The target was a bacterial transposase family protein, with this sequence: MKQNLHPPATPLEMLSLFLPAGLLDYFDLVNHVSQETCFIFFLEEKPSIPQEHSHLHLHSKGFFPEIEVQDFPVRGKAVYLRIKRRRWEDPETGQTYSRDWNLVASGTRITAEFGAFLKALLRQSCG

Its site combined a proline-rich loop, a hydrophobic helical surface and neighbouring strands. Design began from a 63-residue minibinder: MSELEELKEKFMKLLEDYKERQEKKGMSAKTRIYIIAAKIGVEFIESLESLKYFYENVKKEVQ

Folding the sequences together gives this model.
């Protein structure tokens, strides 16, 4: 890990302190709240149909209930990620589909940081 | 009001003006992320020297 003797000089460097690398490949950051003891980041899954379902003519069907994943604290403030995952529907069958996060976790080379996030996501989405 | 607090207020006004212009044009996800990240920097940085440097980098991008 590269040691930076200066604080982050750009917004992208600043954001890298808070969000696991790779998260923004799948989610858009849509809001944040900074409180005395914590940061809360609000993330929505990108609207792209998951690749494993790309052979289907799916329409958006909104989001699953929001979940919260706690990440590593930054300078003593807790970091919470509030995650909205998307649902999709095949309008001919009524079948609902969603991204297979197990495929994401197993099918690409991922950082330990992103892997920890995916583990937490899978725990809360299990069932 | 301290010089740090004055710069933070000036910085936030810069970002709100930029946000308004981008909303009129149809704000992209990348631009929204950039604005949020910049606001976090305003909140997180407590050194006047560091905030000035951060401000100048953002100002170049958003003016």
């Amino acid at each position: 890990m590269k040691q930076n003797l200066h604080p982050p000089a750009t917004p992208l460097e600043m954001l890298s302190l808070f969000l696991p690398a790779g998260l923004l490949d799948y989610f858009d950051l849509v809001n944040h709240v900074s409180q005395e003891t914590c940061f809360i980041f609000f993330l929505e899954e990108k609207p792209s149909i998951p690749q494993e379902h790309s052979h289907l003519h799916l329409h958006s069907k909104g989001f699953f209930p929001e979940i919260e994943v706690q990440d590593f604290p930054v300078r003593g403030k807790a970091v919470y990620l509030r995650i909205k995952r998307r649902r999709w529907e095949d309008p001919e069958t009524g079948q609902t589909y969603s991204r297979d996060w197990n495929l994401v976790a197993s099918g690409t080379r991922i950082t330990a940081e992103f892997g920890a996030f995916l583990k937490a996501l899978l725990r809360q989405s299990c069932g | 009001m301290s010089e740090l607090e004055e710069l933070k207020e000036k910085f936030m006004k810069l970002l709100e003006d930029y946000k308004e212009r981008q909303e009129k044009k149809g704000m992209s996800a990348k631009t929204r992320i950039y604005i949020i990240a910049a606001k976090i920097g305003v909140e997180f940085i407590e050194s006047l020297e560091s905030l000035k440097y951060f401000y100048e980098n953002v100002k170049k991008e958003v003016q």

The binder's second helix lay across target Pro11, Met14, Leu15 and Phe18 and the strand from Leu29 to His32, while its third helix followed target Pro7 to Pro11. All structures and effects described here are a model's predictions, plausible but not verified by experiment.

## Variant 1

Ala38Val enlarged a second-helix alanine that rested on target Pro11. The change was expected to reduce affinity and was dropped. Valine reached only the same proline, so its branches probably added crowding without useful contact.

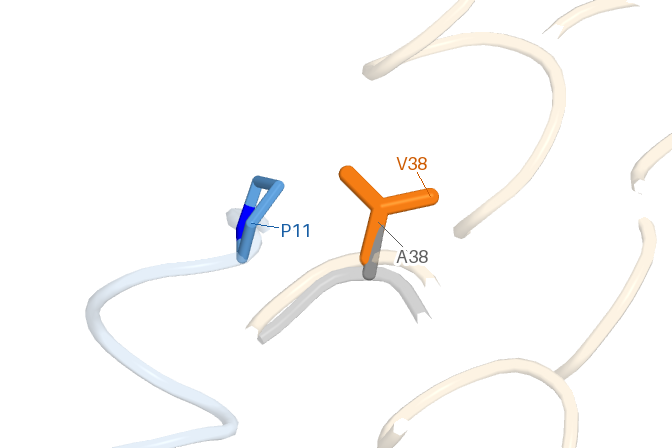
Ala38Val beside target Pro11, with the old side chain gray, the new one orange and the target blue. Dashes in these pictures mark polar contacts in a single prediction; the text goes by what most predictions agree on, which may be fewer bonds.

## Variant 2

In the third helix, Ser50His replaced a serine lying against target Pro7. This was expected to enhance affinity, and the variant became the template, the design on which further changes were made. Histidine kept the contact and added a hydrogen bond to the backbone of target Pro8, which may have steadied the binder against the loop.

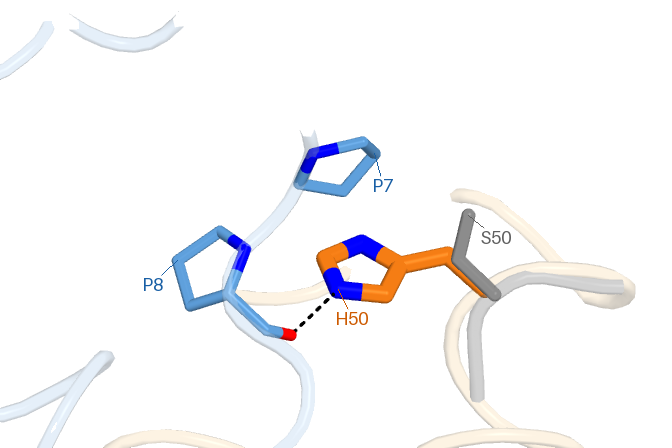
Ser50His with target Pro7 and Pro8.

## Variant 3

Ala38Gly removed the methyl group touching target Pro11, and His50Tyr replaced the histidine engaging target Pro7 and Pro8. Together they were expected to hurt badly, so the template stayed. The binder could not be placed reliably. Glycine may have loosened the helix, or tyrosine may have fitted the loop poorly.

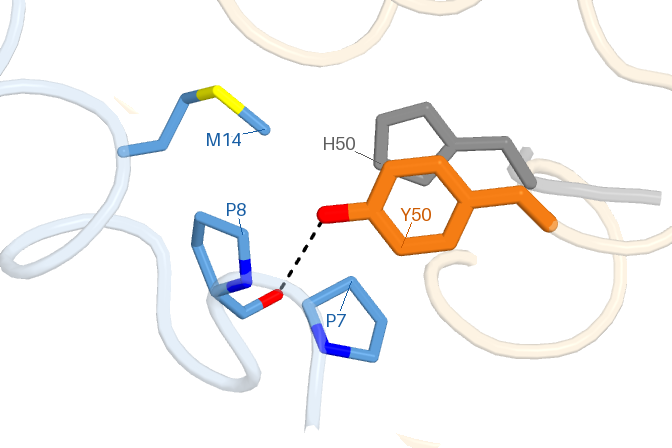
His50Tyr with target Pro7, Pro8 and Met14.

## Variant 4

Ala29Pro altered a second-helix residue that grazed target Asp28, while His50Glu put an acid beside target Pro7 and Pro8. Predicted affinity was essentially unchanged, and neither change was kept. Proline also just grazed Asp28, and glutamate found no lasting partner. The contacts did not explain why losing the histidine cost so little.

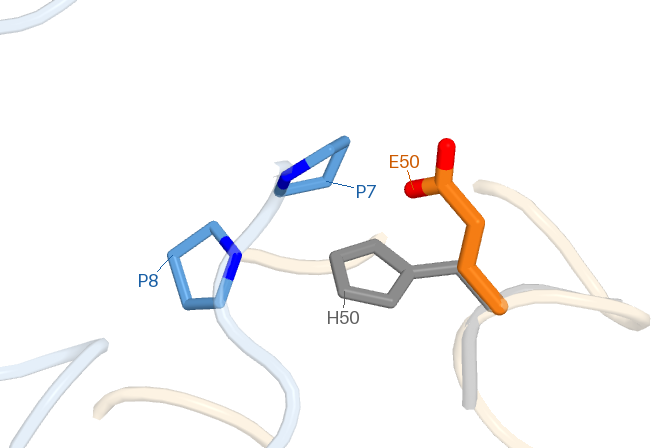
His50Glu with target Pro7 and Pro8.

## Variant 5

Glu43Gly removed a second-helix side chain hydrogen-bonded to target His32 and Ser34. A large reduction in affinity was expected, and glutamate was retained. Glycine made no stable contact, and binder Ile40 lost target Met14, although binder Asn57 settled against target Ala9. Lost polar bonds and a more flexible helix were both plausible causes.

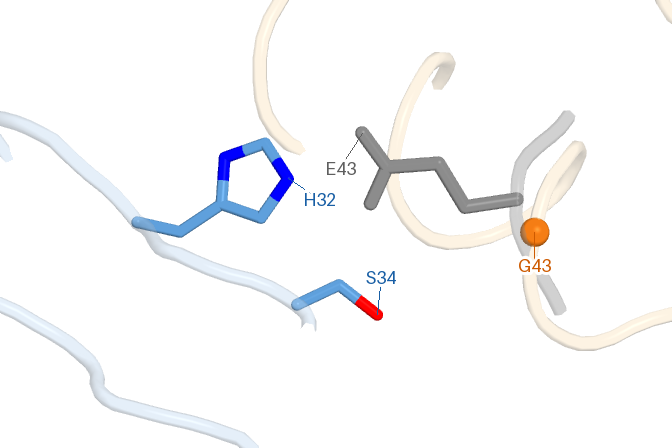
Glu43Gly with target His32 and Ser34.

## Variant 6

Ala37Ile and Ala38Met enlarged adjacent second-helix alanines on target Pro11, the first of which also touched target Leu15. The pair was expected to hurt severely and was discarded. No dependable binding arrangement emerged, suggesting that the helix lay too close to the target here for so much bulk.

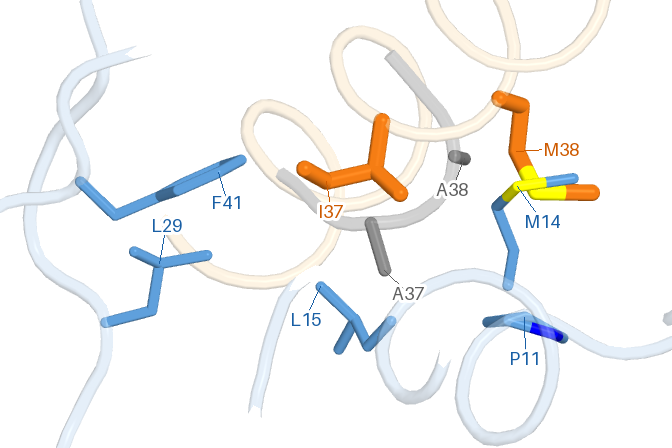
Ala37Ile and Ala38Met with target residues including Pro11, Met14 and Leu15.

## Variant 7

Ala37Val added bulk against target Pro11 and Leu15, and Phe54Gln replaced a third-helix ring spanning target Ala9, Thr10, Pro11 and Met14. Affinity was expected to fall sharply, leaving the template as it was. The binder's position became uncertain. Crowding at 37, loss of the broad hydrophobic ring, or both could have been responsible.

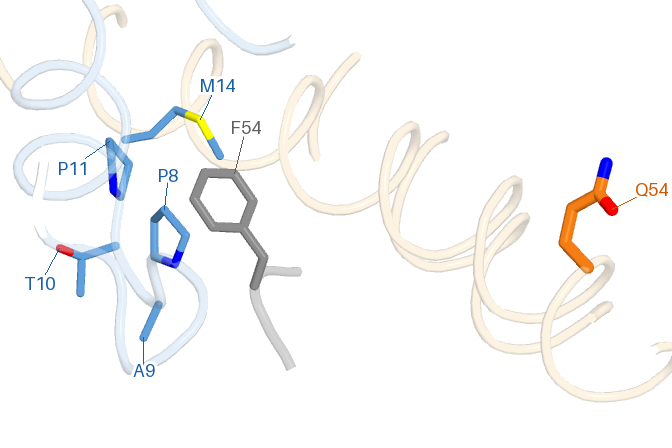
Phe54Gln laid onto the template's pose, with target Pro8 to Pro11 and Met14.

## Variant 8

Ile36Val shortened a second-helix residue lying along target Leu29 to His32, and Tyr53Arg replaced a third-helix ring on target Ala9. These changes were expected to hurt and were set aside. Valine no longer reached target Val30 or Asn31, and arginine only brushed Ala9. Binder His50 gained packing against target Pro8, but binder Arg32 lost Val30 and Glu43 lost its bond to target Ser34. Thinner coverage at both places probably contributed.

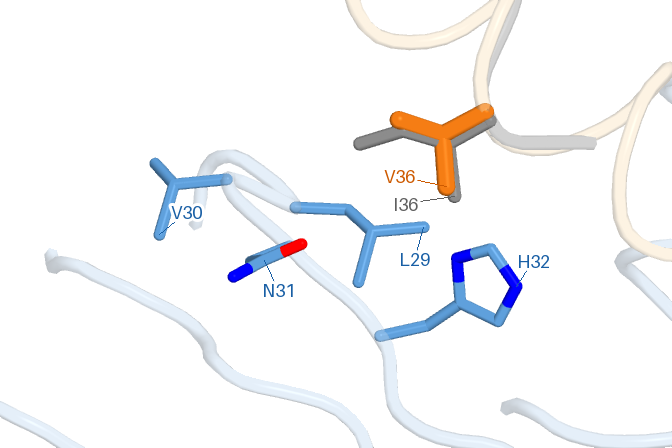
Ile36Val with target Leu29, Val30, Asn31 and His32.

## Variant 9

Ile33Leu moved the branch point of a second-helix side chain touching target Leu29. It was expected neither to help nor to hurt appreciably, so isoleucine stayed. Leucine also reached target Leu15 and Leu24, and binder Lys39 met target His32. Loss of the bond from binder Glu43 to target Ser34 may have offset these gains.

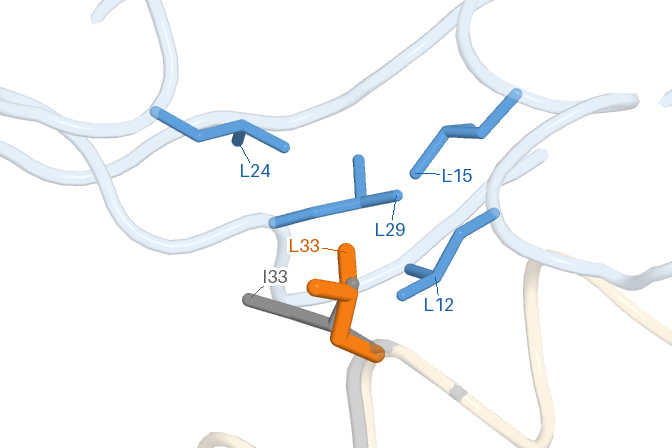
Ile33Leu with target Leu12, Leu15, Leu24 and Leu29.

## Variant 10

Ile40Val trimmed a second-helix residue set among target Met14, Phe18, His32 and Phe41, while Ile45Leu reshaped a loop residue on Met14. The combination was expected to enhance affinity and became the template.

Valine exchanged Met14 for target Phe39, and leucine stayed on Met14. Binder Lys39 now touched His32, and binder Glu43 lay against target Ser34 and Phe39, although the hydrogen bonds to Ser34 and target Pro8 disappeared. The helix may have seated closer to the strands, but neither change could be credited alone.

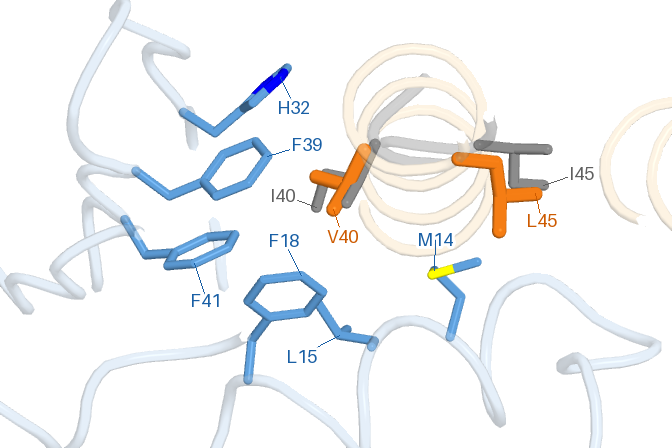
Ile40Val and Ile45Leu with target residues including Met14, Phe18, His32, Phe39 and Phe41.

## Variant 11

Lys39Gln put a shorter, neutral side chain in place of the second-helix lysine resting on target His32. It was expected to reduce affinity greatly and was not kept. The model found no convincing placement. Lysine's reach or charge may have mattered, though its contact alone did not explain so large an effect.

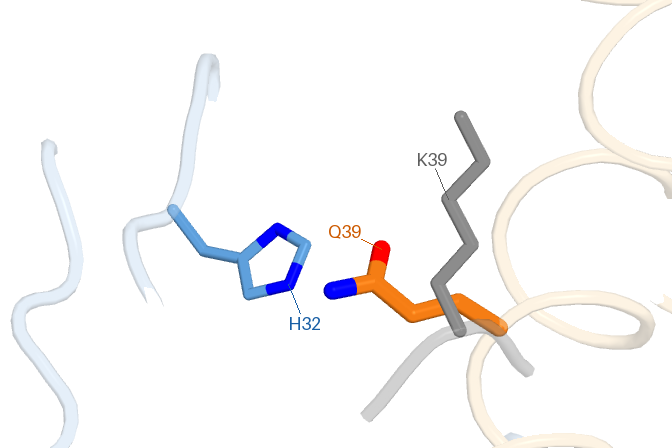
Lys39Gln laid onto the template's pose, with target His32.

## Variant 12

Ile36Met changed the residue along target Leu29 to His32, and Ala37Met lengthened its neighbour on target Pro11 and Leu15. Expected to hurt heavily, the pair was dropped. The complex was poorly defined, perhaps because methionine overfilled the space at 37 or lacked isoleucine's compact fit at 36.

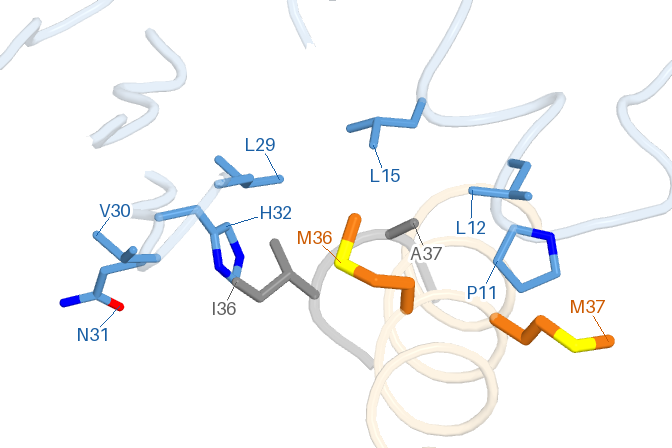
Ile36Met and Ala37Met laid onto the template's pose, with target Pro11, Leu12, Leu15 and Leu29 to His32.

## Variant 13

Val58Arg replaced a third-helix valine touching target Pro11. A steep loss of affinity was expected, so valine remained. The binder had no reliable orientation, probably because a long, charged side chain was ill suited to a close nonpolar contact with the proline ring.

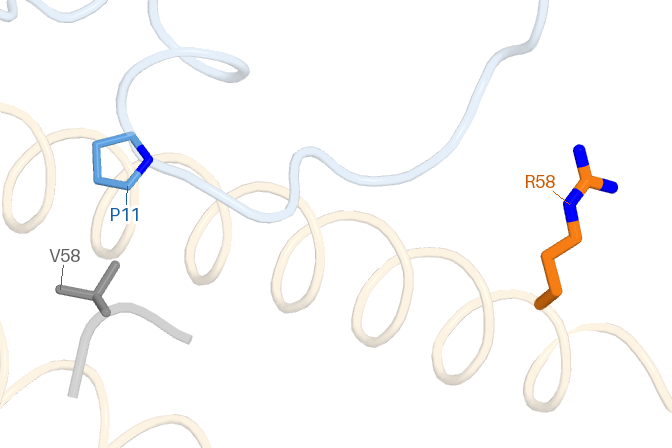
Val58Arg laid onto the template's pose, with target Pro11.

## Variant 14

Ala37Val enlarged the alanine on target Pro11 and Leu15. Alongside it, Glu43Gln neutralised the glutamate that bonded to target His32 and touched Ser34 and Phe39. The variant was expected to hurt greatly and was rejected. With no trustworthy complex, crowding by valine could not be separated from a poorer partnership with the histidine.

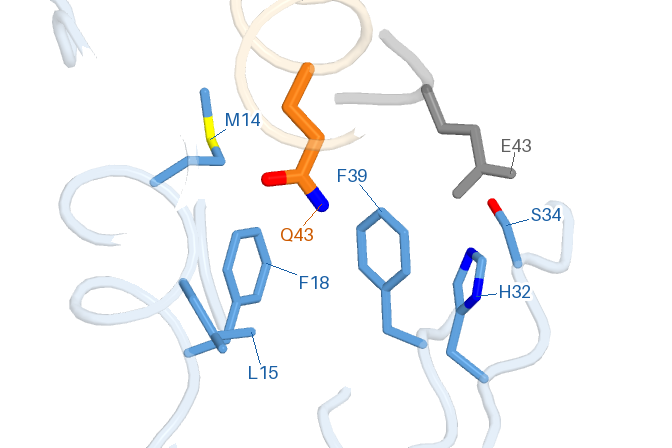
Glu43Gln laid onto the template's pose, with target residues including His32, Ser34 and Phe39.

## Variant 15

Ile33Leu replaced an isoleucine that by now only skimmed target Leu12, Leu15, Leu24 and Leu29, and Ala37Gly removed the methyl group on target Pro11 and Leu15. Together they were expected to help, and both entered the template.

Leucine nestled against those target leucines, glycine made only faint contact, and binder Val40 reached target Met14. Since Ile33Leu alone had been neutral, glycine may have let the helix approach more closely, although that earlier comparison used a different template.

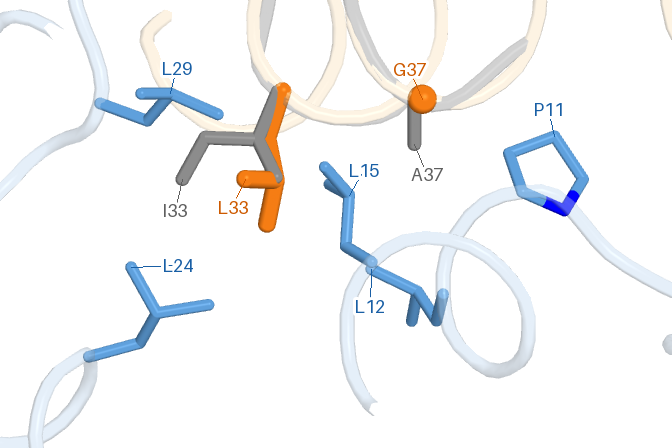
Ile33Leu and Ala37Gly with target Pro11, Leu12, Leu15, Leu24 and Leu29.

## Variant 16

Glu43Gln removed the charge beside target His32, Ser34 and Phe39, while Asn57Asp added one to a third-helix residue on target Ala9. These changes were expected to reduce affinity drastically and were left out. The binder could not be positioned with confidence. Glutamine may have paired less well with His32, or aspartate may have been unfavorable beside the loop.

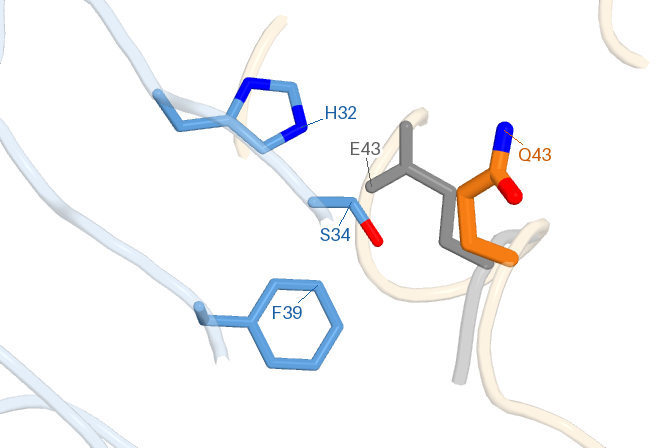
Glu43Gln laid onto the template's pose, with target His32, Ser34 and Phe39.

## The final design and what the target favored

Variant 15 was the best overall, carrying Ile33Leu, Ala37Gly, Ile40Val, Ile45Leu and Ser50His. Its interface was modelled confidently, and its affinity was expected to be far above that of the starting design.

Final sequence: MSELEELKEKFMKLLEDYKERQEKKGMSAKTRLYIIGAKVGVEFLESLEHLKYFYENVKKEVQ

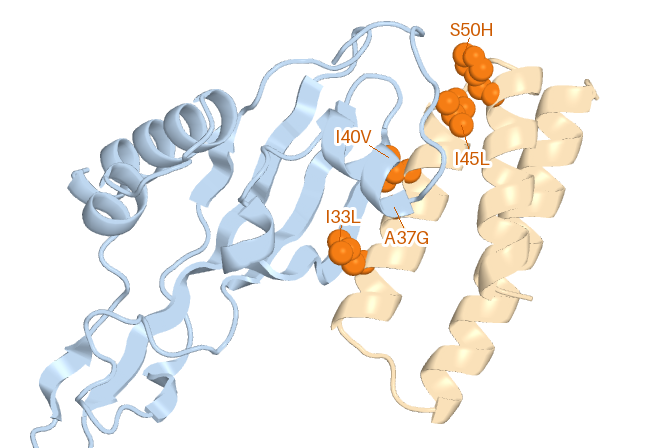
The final complex, with the target pale blue, the binder pale orange and the side chains that differ from the start as orange spheres.

The predictions favored a closely seated second helix with a hydrophobic face: Leu33 in the target's leucine cluster, Ile36 along its strand, and Val40 and Phe44 against its phenylalanines, followed by Leu45 on target Met14. At the polar edge, they favored binder Lys39 and Glu43 beside target His32, each supported by a single change. On the third helix, the preferred design had His50 and Tyr53 along the target's loop, a neutral Asn57, and nonpolar Phe54 and Val58 over target Pro11.

Small residues were favored where the second helix passed that proline, with glycine or alanine at binder position 37 and alanine at 38. The predictions argued against bulk at those positions, arginine at 58, and removing the charged side chains at 39 or 43. The preferences at 36, 37, 40, 45, 53, 54 and 57 were less certain because they rested on paired changes, and Phe44 was never varied.